# Designing a minibinder for a Saccharopolyspora anti-sigma factor antagonist

Target, an anti-sigma factor antagonist or a domain of it: MVVRVGGDLDCRTAPDLQELLTTRLSSMADTVVLDLSGLQFIGVAGLEVLVRARRQAGSRGIGLRLVGGEARCLRRALLAADLTDSFPCCATLQEALATVSGRTRELRAVG

Starting binder, 67 residues: MTYSEFLERYEPDYVMKVPRDDPEEFRKSMKLVERYARKIGNSAYKIIVVEDGEYVYIAYAKLKPNQ

Folding the sequences together gives this model.
Amino acid sequence: MVVRVGGDLDCRTAPDLQELLTTRLSSMADTVVLDLSGLQFIGVAGLEVLVRARRQAGSRGIGLRLVGGEARCLRRALLAADLTDSFPCCATLQEALATVSGRTRELRAVG
Amino acid sequence: MTYSEFLERYEPDYVMKVPRDDPEEFRKSMKLVERYARKIGNSAYKIIVVEDGEYVYIAYAKLKPNQ
Repeated sequence: MVVRVGGDLDCRTAPDLQELLTTRLSSMADTVVLDLSGLQFIGVAGLEVLVRARRQAGSRGIGLRLVGGEARCLRRALLAADLTDSFPCCATLQEALATVSGRTRELRAVG
Repeated sequence: MTYSEFLERYEPDYVMKVPRDDPEEFRKSMKLVERYARKIGNSAYKIIVVEDGEYVYIAYAKLKPNQ
């Protein structure tokens, strides 16, 4: 299952994403892929949505993978907030789909 | 200076875009950019604030080579 987000993810748009993710993380899918490669900007409110989504996915046993290799704003924001280990980012959608059983990549982000 | 003009002269590493009328979001965003700048620690880069229209941009950026 893939959820795609582009443009600005900030206090004005974060509530819409929060609602969508709450719904998708209630599914029976083993992994949800959040494609953020189209992001231009991410604000603090956007980061908070990602944290809540990770918590919901964990409580339900659902994998949550991020695609954000082209979105410098995402990688930089995660680094700034000490969240890089919590949100391993794949460069491409193909890479994210291939990491369903790739624990090494997830543990690499914990580092 | 507009954000477009800023981009003509500077190479940003990290940029946060904040609504002009949201001082709390600005404070949080500035803190985050400051944390990033401290982690990177590159003396060629500095934090530059650019007001353009309804937004303020907080950028960790360096001056482009060859002006």

The target site combines loop residues (D8, D10 to R12, F41 to G43, D82) with helical ones (including V44, A45, R72, R76 and L79 to A81). The binder meets it mainly with strand 1 and helix 2. All structures and binding outcomes here are computed predictions, not measurements.

Each variant mutates the current lead, initially the starting binder, and is compared with it.

## Strand 1 and the facing helix

Q: What do K17R in strand 1 and R35A in helix 2 do?

A: Predicted binding holds level, and the lead stays. R17 keeps lysine's salt bridge to target D8 and contact with F41, and adds a bridge to D10. A35 gives up arginine's bonds to target A80 and D82, and some packing elsewhere disappears. These effects may cancel.

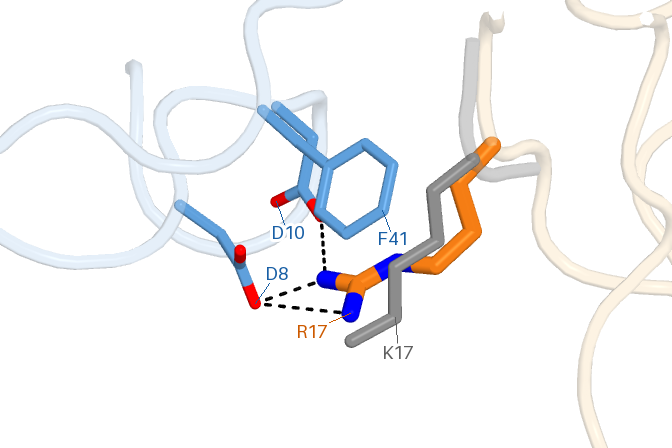
K17R beside target D8, D10 and F41, with the old side chain gray, the new one orange and target residues blue. Dashes in these pictures mark polar contacts in a single prediction; the description keeps to bonds found in a majority of the models.

Q: What about Y14L in strand 1 with Y36R in helix 2?

A: The predicted loss is large, and the variant cannot be placed reliably. Y14 lies against target R76 and A77, while Y36 hydrogen-bonds to R76 and covers L79 and A80. An arginine beside R76 may be repelled, though either mutation could be responsible.

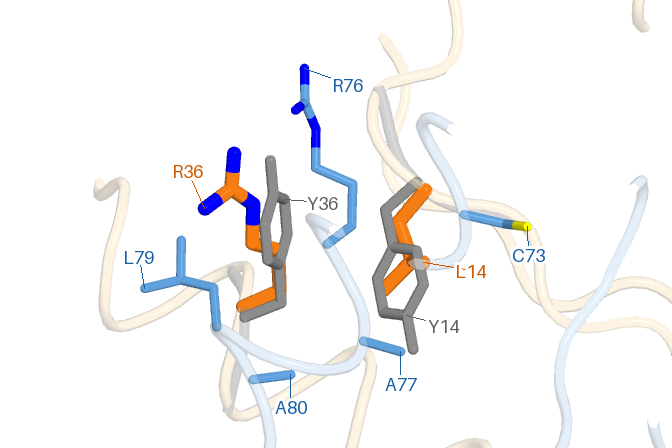
Y36R and Y14L, laid onto the earlier design's pose, with target R76, A77, L79 and A80.

Q: How does Y14E with S29N and Y36W fare?

A: It takes a large predicted loss, leaving the binding geometry uncertain. Glutamate puts charge where a ring meets target R76 and A77, and tryptophan may be too bulky beside L79 and A80. S29, in helix 2, only grazes target V44. The effects cannot be separated.

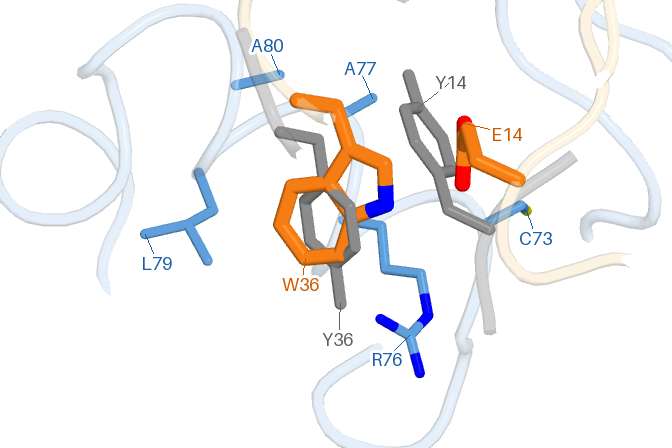
Y36W and Y14E near target R76, A77, L79 and A80.

Q: And Y14M with Y36F and I40M?

A: This is a predicted gain, and all three mutations enter the current lead. M14 contacts target R76 and A80 instead of R76 and A77. F36 loses tyrosine's hydrogen bond but still covers target R76, L79 and A80. Position 40, in helix 2, only brushes target L79 before and after. Nonpolar side chains plausibly suit this alanine-rich patch, but no single mutation can take the credit.

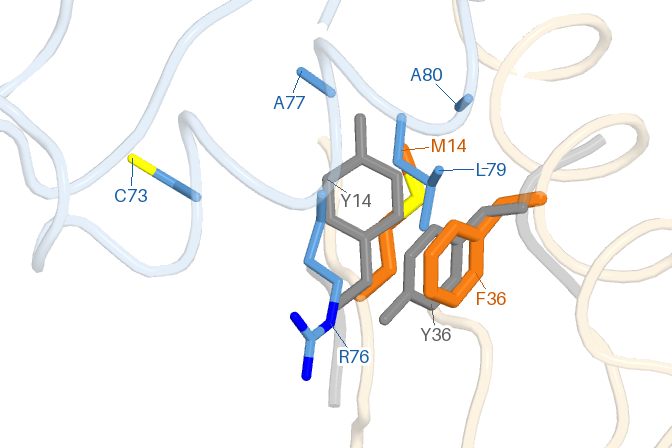
Y36F and Y14M near target R76, A77, L79 and A80.

## Around target R72 and R76

Q: What follows from D13F in strand 1 and E25D in helix 2?

A: A large predicted loss follows, with no dependable placement. In the lead, D13 forms salt bridges and backbone hydrogen bonds with target R72 and R76, and E25 hydrogen-bonds to the backbone of target V44 and A45. Phenylalanine cannot form salt bridges, and the shorter aspartate may fall short of that backbone.

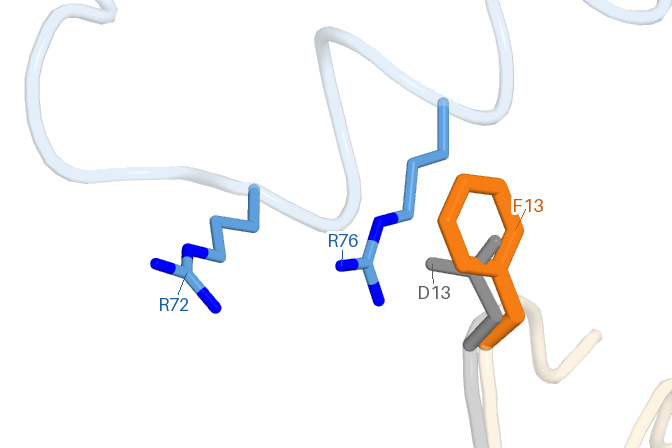
D13F with target R72 and R76.

Q: What happens with P12Y and D13E, neighbours in strand 1?

A: The prediction is essentially unchanged, so neither is kept. E13 preserves the salt bridges to both target arginines and the backbone bond to R76. Y12 rests against target R72 and makes a backbone bond to it, as D13 did. Either acid appears workable at 13.

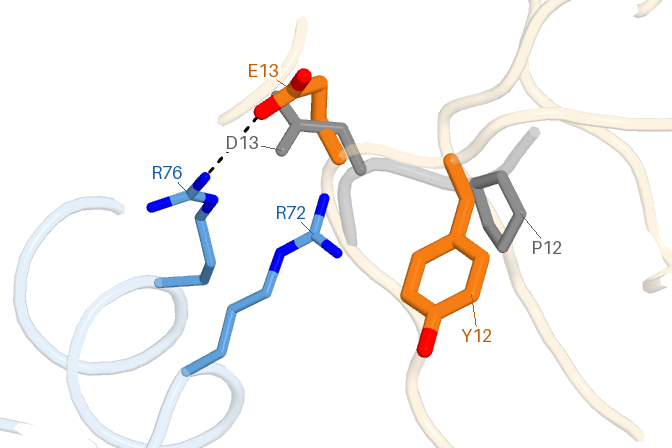
D13E and P12Y with target R72 and R76.

Q: What does D13R do alongside the loop mutation E54D?

A: The model gives a large predicted loss. R13 keeps a backbone bond to target R76, but the salt bridges vanish and positive charges now sit close together. Position 54 loses only a faint contact with target R12, so charge reversal at 13 is the likelier cause.

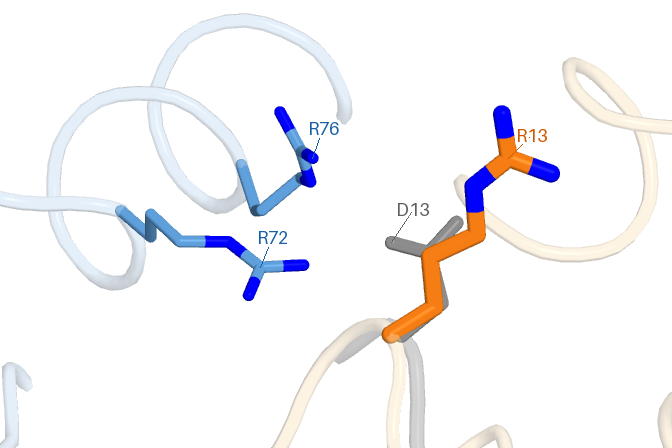
D13R with target R72 and R76.

## Helix 2 and its surroundings

Q: How do D22E, in a loop, and L32G, in helix 2, fare?

A: They bring a large predicted loss and no trustworthy complex. D22 hardly reaches target C11, whereas L32 sits against target A80 and A81. Glycine removes that nonpolar contact and tends to destabilize helices, making it the stronger suspect.

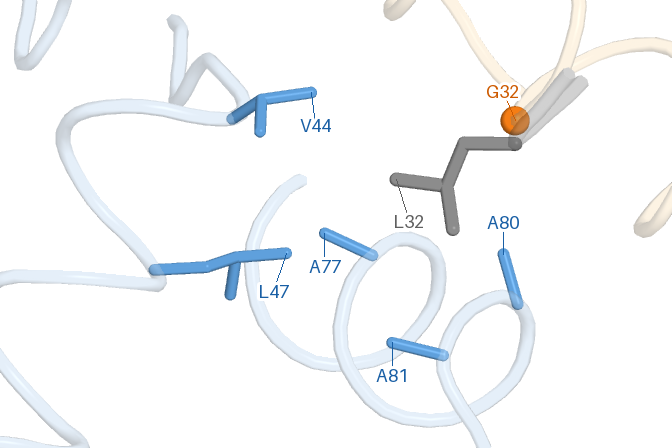
L32G among target V44, L47, A77, A80 and A81.

Q: What about K17I with E25I?

A: The pair suffers a large predicted loss, and its position on the target is unresolved. Isoleucine can replace neither K17's salt bridge to target D8 nor E25's hydrogen bonds to the target backbone at V44 and A45. Either omission could matter.

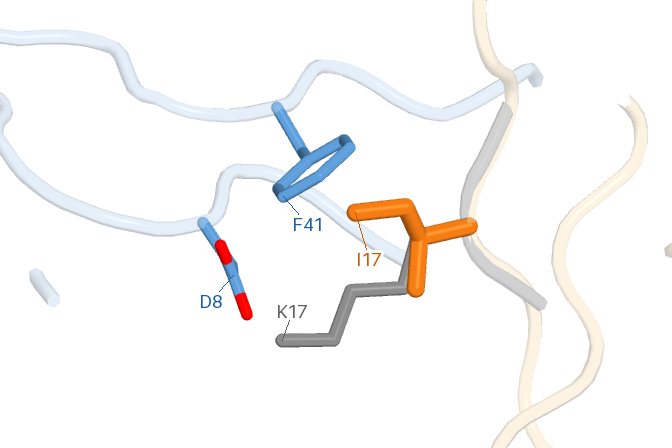
K17I, laid onto the earlier design's pose, with target D8 and F41.

Q: What comes of L32R, K39Q and M40W, all in helix 2?

A: The result is a large predicted loss, without a reliable structure to inspect. Arginine brings charge to L32's spot on target A80 and A81. Glutamine cannot keep K39's salt bridge to target D82, and tryptophan adds bulk near target L79. Any of these may contribute.

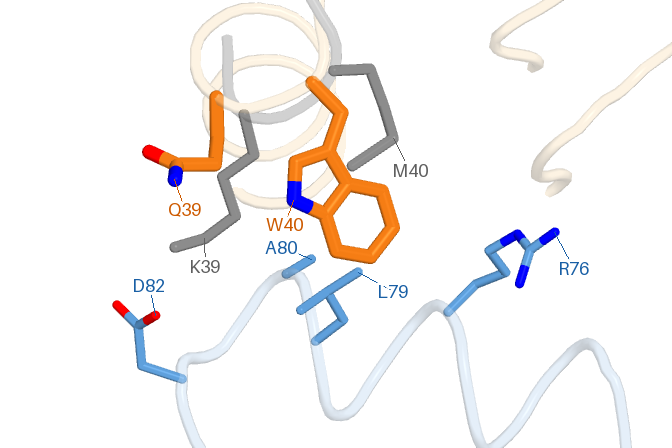
K39Q and M40W, laid onto the earlier design's pose, with target R76, L79, A80 and D82.

Q: What do D21L in a loop, K28I in helix 2 and Y55A in strand 3 do?

A: Predicted binding stays about even, and the lead stands. I28 still contacts target V44 but lacks the lead's salt bridge to E48. L21 and A55 make no lasting target contact, so Y55's hydrogen bond to target R12 goes. Binder E25's hydrogen bonds and P19's contact with target C11 also disappear. The contacts do not explain why this costs so little.

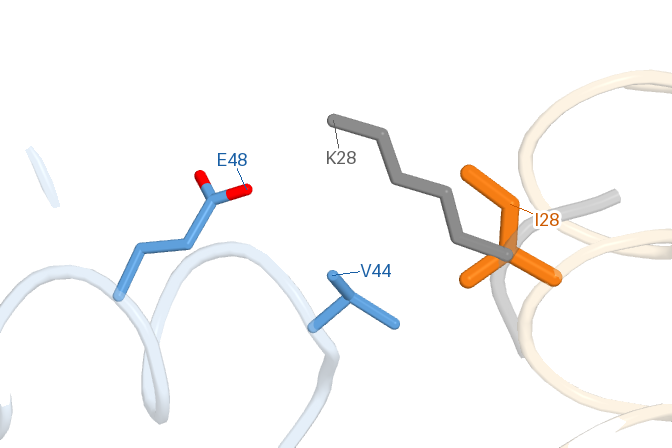
K28I with target V44 and E48.

Q: And D21F with K28T?

A: There is no appreciable predicted change, and neither is adopted. F21 does not settle against the target. T28 loses the bridge to target E48 and only skims V44, while binder E25 loses its bond to target A45. Position 28 appears tolerant.

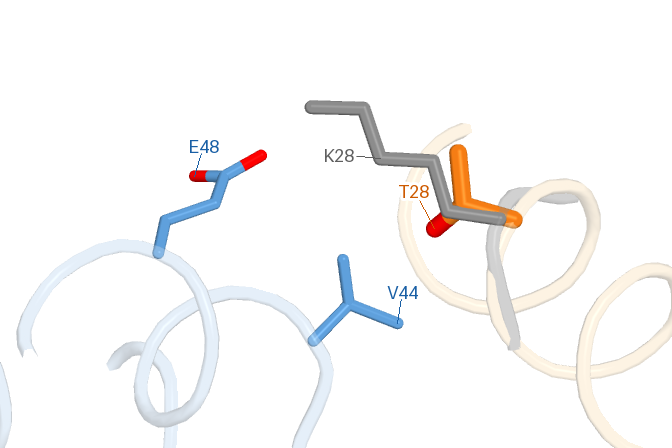
K28T with target V44 and E48.

Q: What happens with R35Q and K39E in helix 2?

A: They give a predicted loss. Both salt bridges to target D82 disappear, along with R35's hydrogen bond to target A80 and most of K39's contact with L79 and A80. Since R35A was tolerated in an earlier variant, placing an acid at 39, or removing both positive charges together, may be the problem.

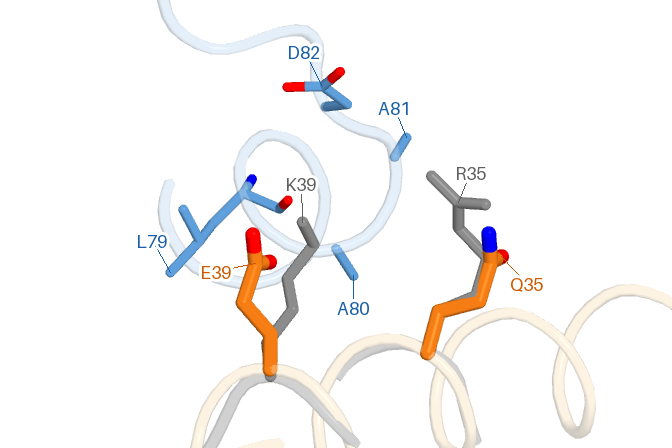
K39E and R35Q with target L79, A80, A81 and D82.

## The target's loops and the adjoining helices

Q: How does Y3P in helix 1, with K17H and M40L, compare?

A: It comes out as a predicted loss. H17 stays against target F41 but loses the bridge to D8. P3 drops a faint F41 contact, and L40 remains marginal at target L79. Binder M16 gains contact with F41 as V15 loses it, and D13 and E25 each shed a hydrogen bond. The missing charge at 17 is one plausible cause.

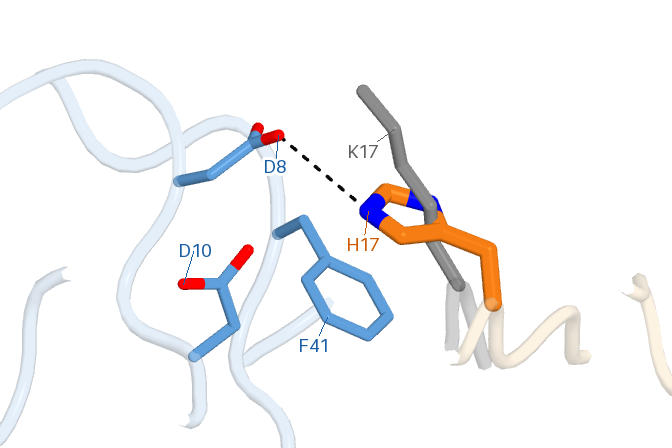
K17H with target D8, D10 and F41.

Q: What do M16F in strand 1 and E25F do?

A: A large loss is predicted, and no convincing arrangement emerges. M16 lies against target G43, where a rigid ring may fit poorly. F25 has no side-chain group to hydrogen-bond with the target backbone at V44 and A45.

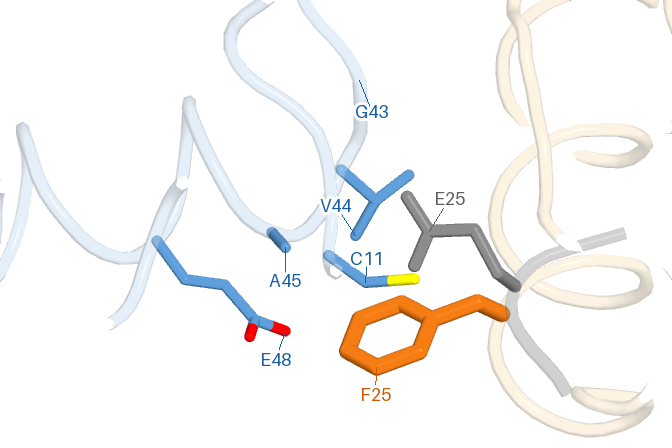
E25F near target C11, G43, V44, A45 and E48.

Q: What about Y3L with D13N?

A: This variant shows a large predicted loss and cannot be positioned with confidence. Y3 only grazes target F41. Asparagine resembles aspartate in shape but lacks the charge that pairs with target R72 and R76, which suggests that charge matters at 13.

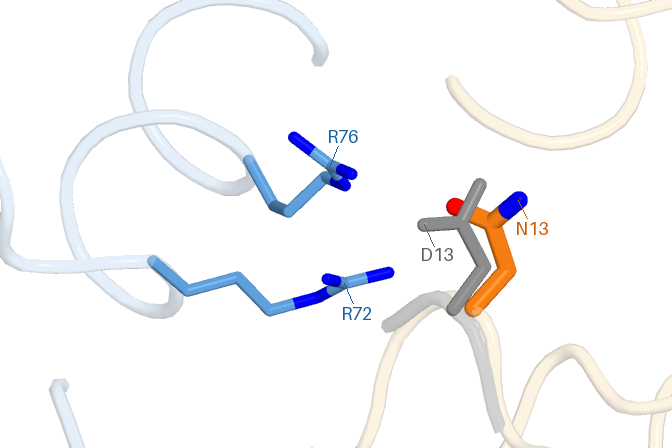
D13N, laid onto the earlier design's pose, with target R72 and R76.

Q: What comes of D22A in a loop and E51P in strand 2?

A: A predicted gain makes this the current lead, carrying both mutations forward. A22 brushes target C11 just as aspartate did, and position 51 stays off the interface. Binder E25 newly contacts target C11. The contacts explain little here, though an effect on the binder's own shape is possible.

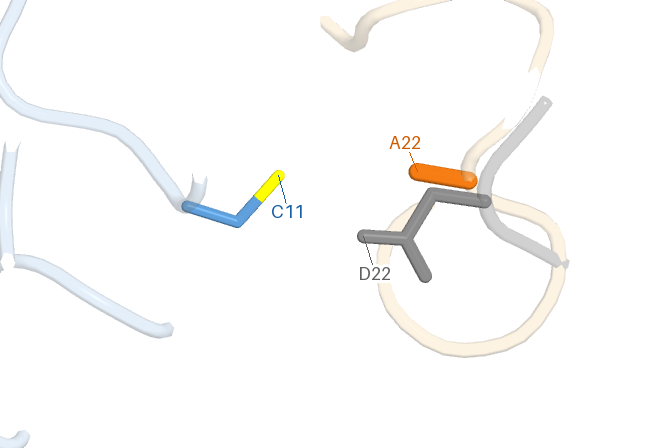
D22A with target C11.

Q: How do V15T in strand 1, E25R and L32V fare?

A: They produce a large predicted loss, with the placement in doubt. Threonine adds polarity where V15 meets target F41. Arginine reverses the charge that faces the target backbone at V44 and A45, and valine shortens the reach toward target A80 and A81. None is tested alone.

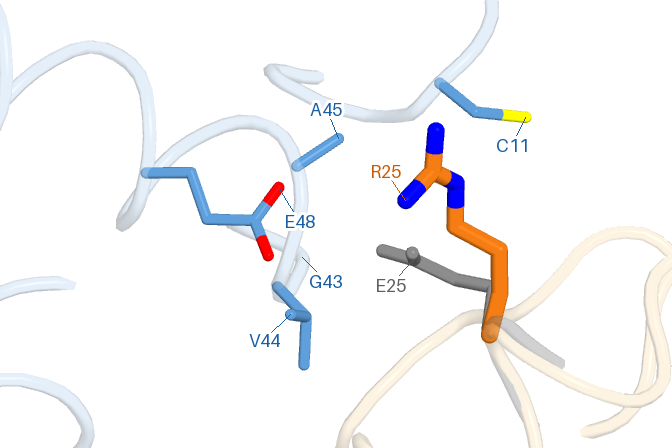
E25R near target C11, G43, V44, A45 and E48.

Q: What do M14N and Y55D do?

A: The outcome is a predicted loss, so the lead stays. N14 still touches target R76, but D55 gives up tyrosine's hydrogen bond and packing with target R12 and forms no salt bridge instead. Binder D13 loses its backbone bond to target R72, and K17 its packing against D8. Because Y55A was tolerated in an earlier variant, polarity at 14 may contribute, though aspartate at 55 cannot be cleared.

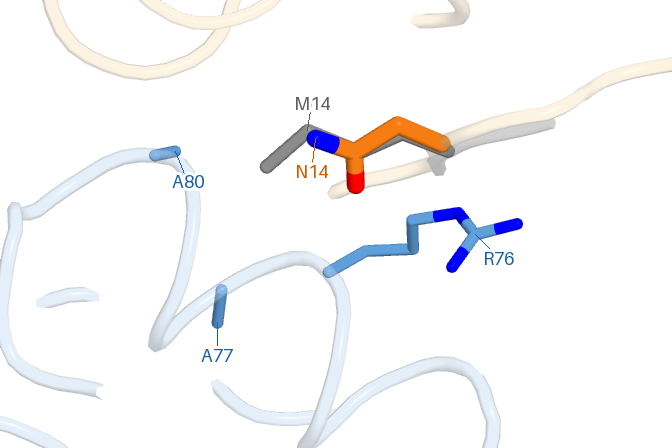
M14N with target R76, A77 and A80.

## The whole interface

The best design carries Y14M, D22A, Y36F, I40M and E51P. It shows a large predicted gain over the start, and its interface is modelled with confidence.

Final binder: MTYSEFLERYEPDMVMKVPRDAPEEFRKSMKLVERFARKMGNSAYKIIVVPDGEYVYIAYAKLKPNQ

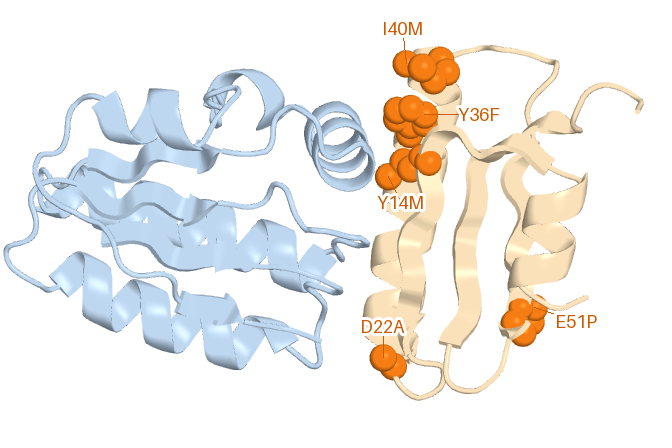
The final complex, with the target pale blue, the binder pale orange and side chains that differ from the start as orange spheres.

## What this target wants from a binder

Every variant combines mutations, so these preferences are inferences. The predictions favor an acid at binder position 13, facing target R72 and R76; neutral or positive replacements all accompany large predicted losses. They also favor lysine or arginine at 17 for target D8, and lysine at 39 for target D82. Glutamate is worth keeping at 25, near target V44 and A45: every replacement accompanies a large predicted loss, although its hydrogen bonds can lapse without evident cost.

Across target R76 and L79 to A81, the predictions favor nonpolar side chains of suitable shape: methionine at binder 14, leucine at 32 and phenylalanine at 36. Binder V15 and M16 cover target F41 and G43 and are best retained. Alanine at 22 and proline at 51 are favored as a pair, for unclear reasons, while positions 12, 21 and 28 look permissive, and 35 and 55 appear to accept alanine.

The predictions argue against positive charge beside target R76, an acid facing target D82, polar residues at binder 14, a smaller or charged residue at 32, and tryptophan at 36.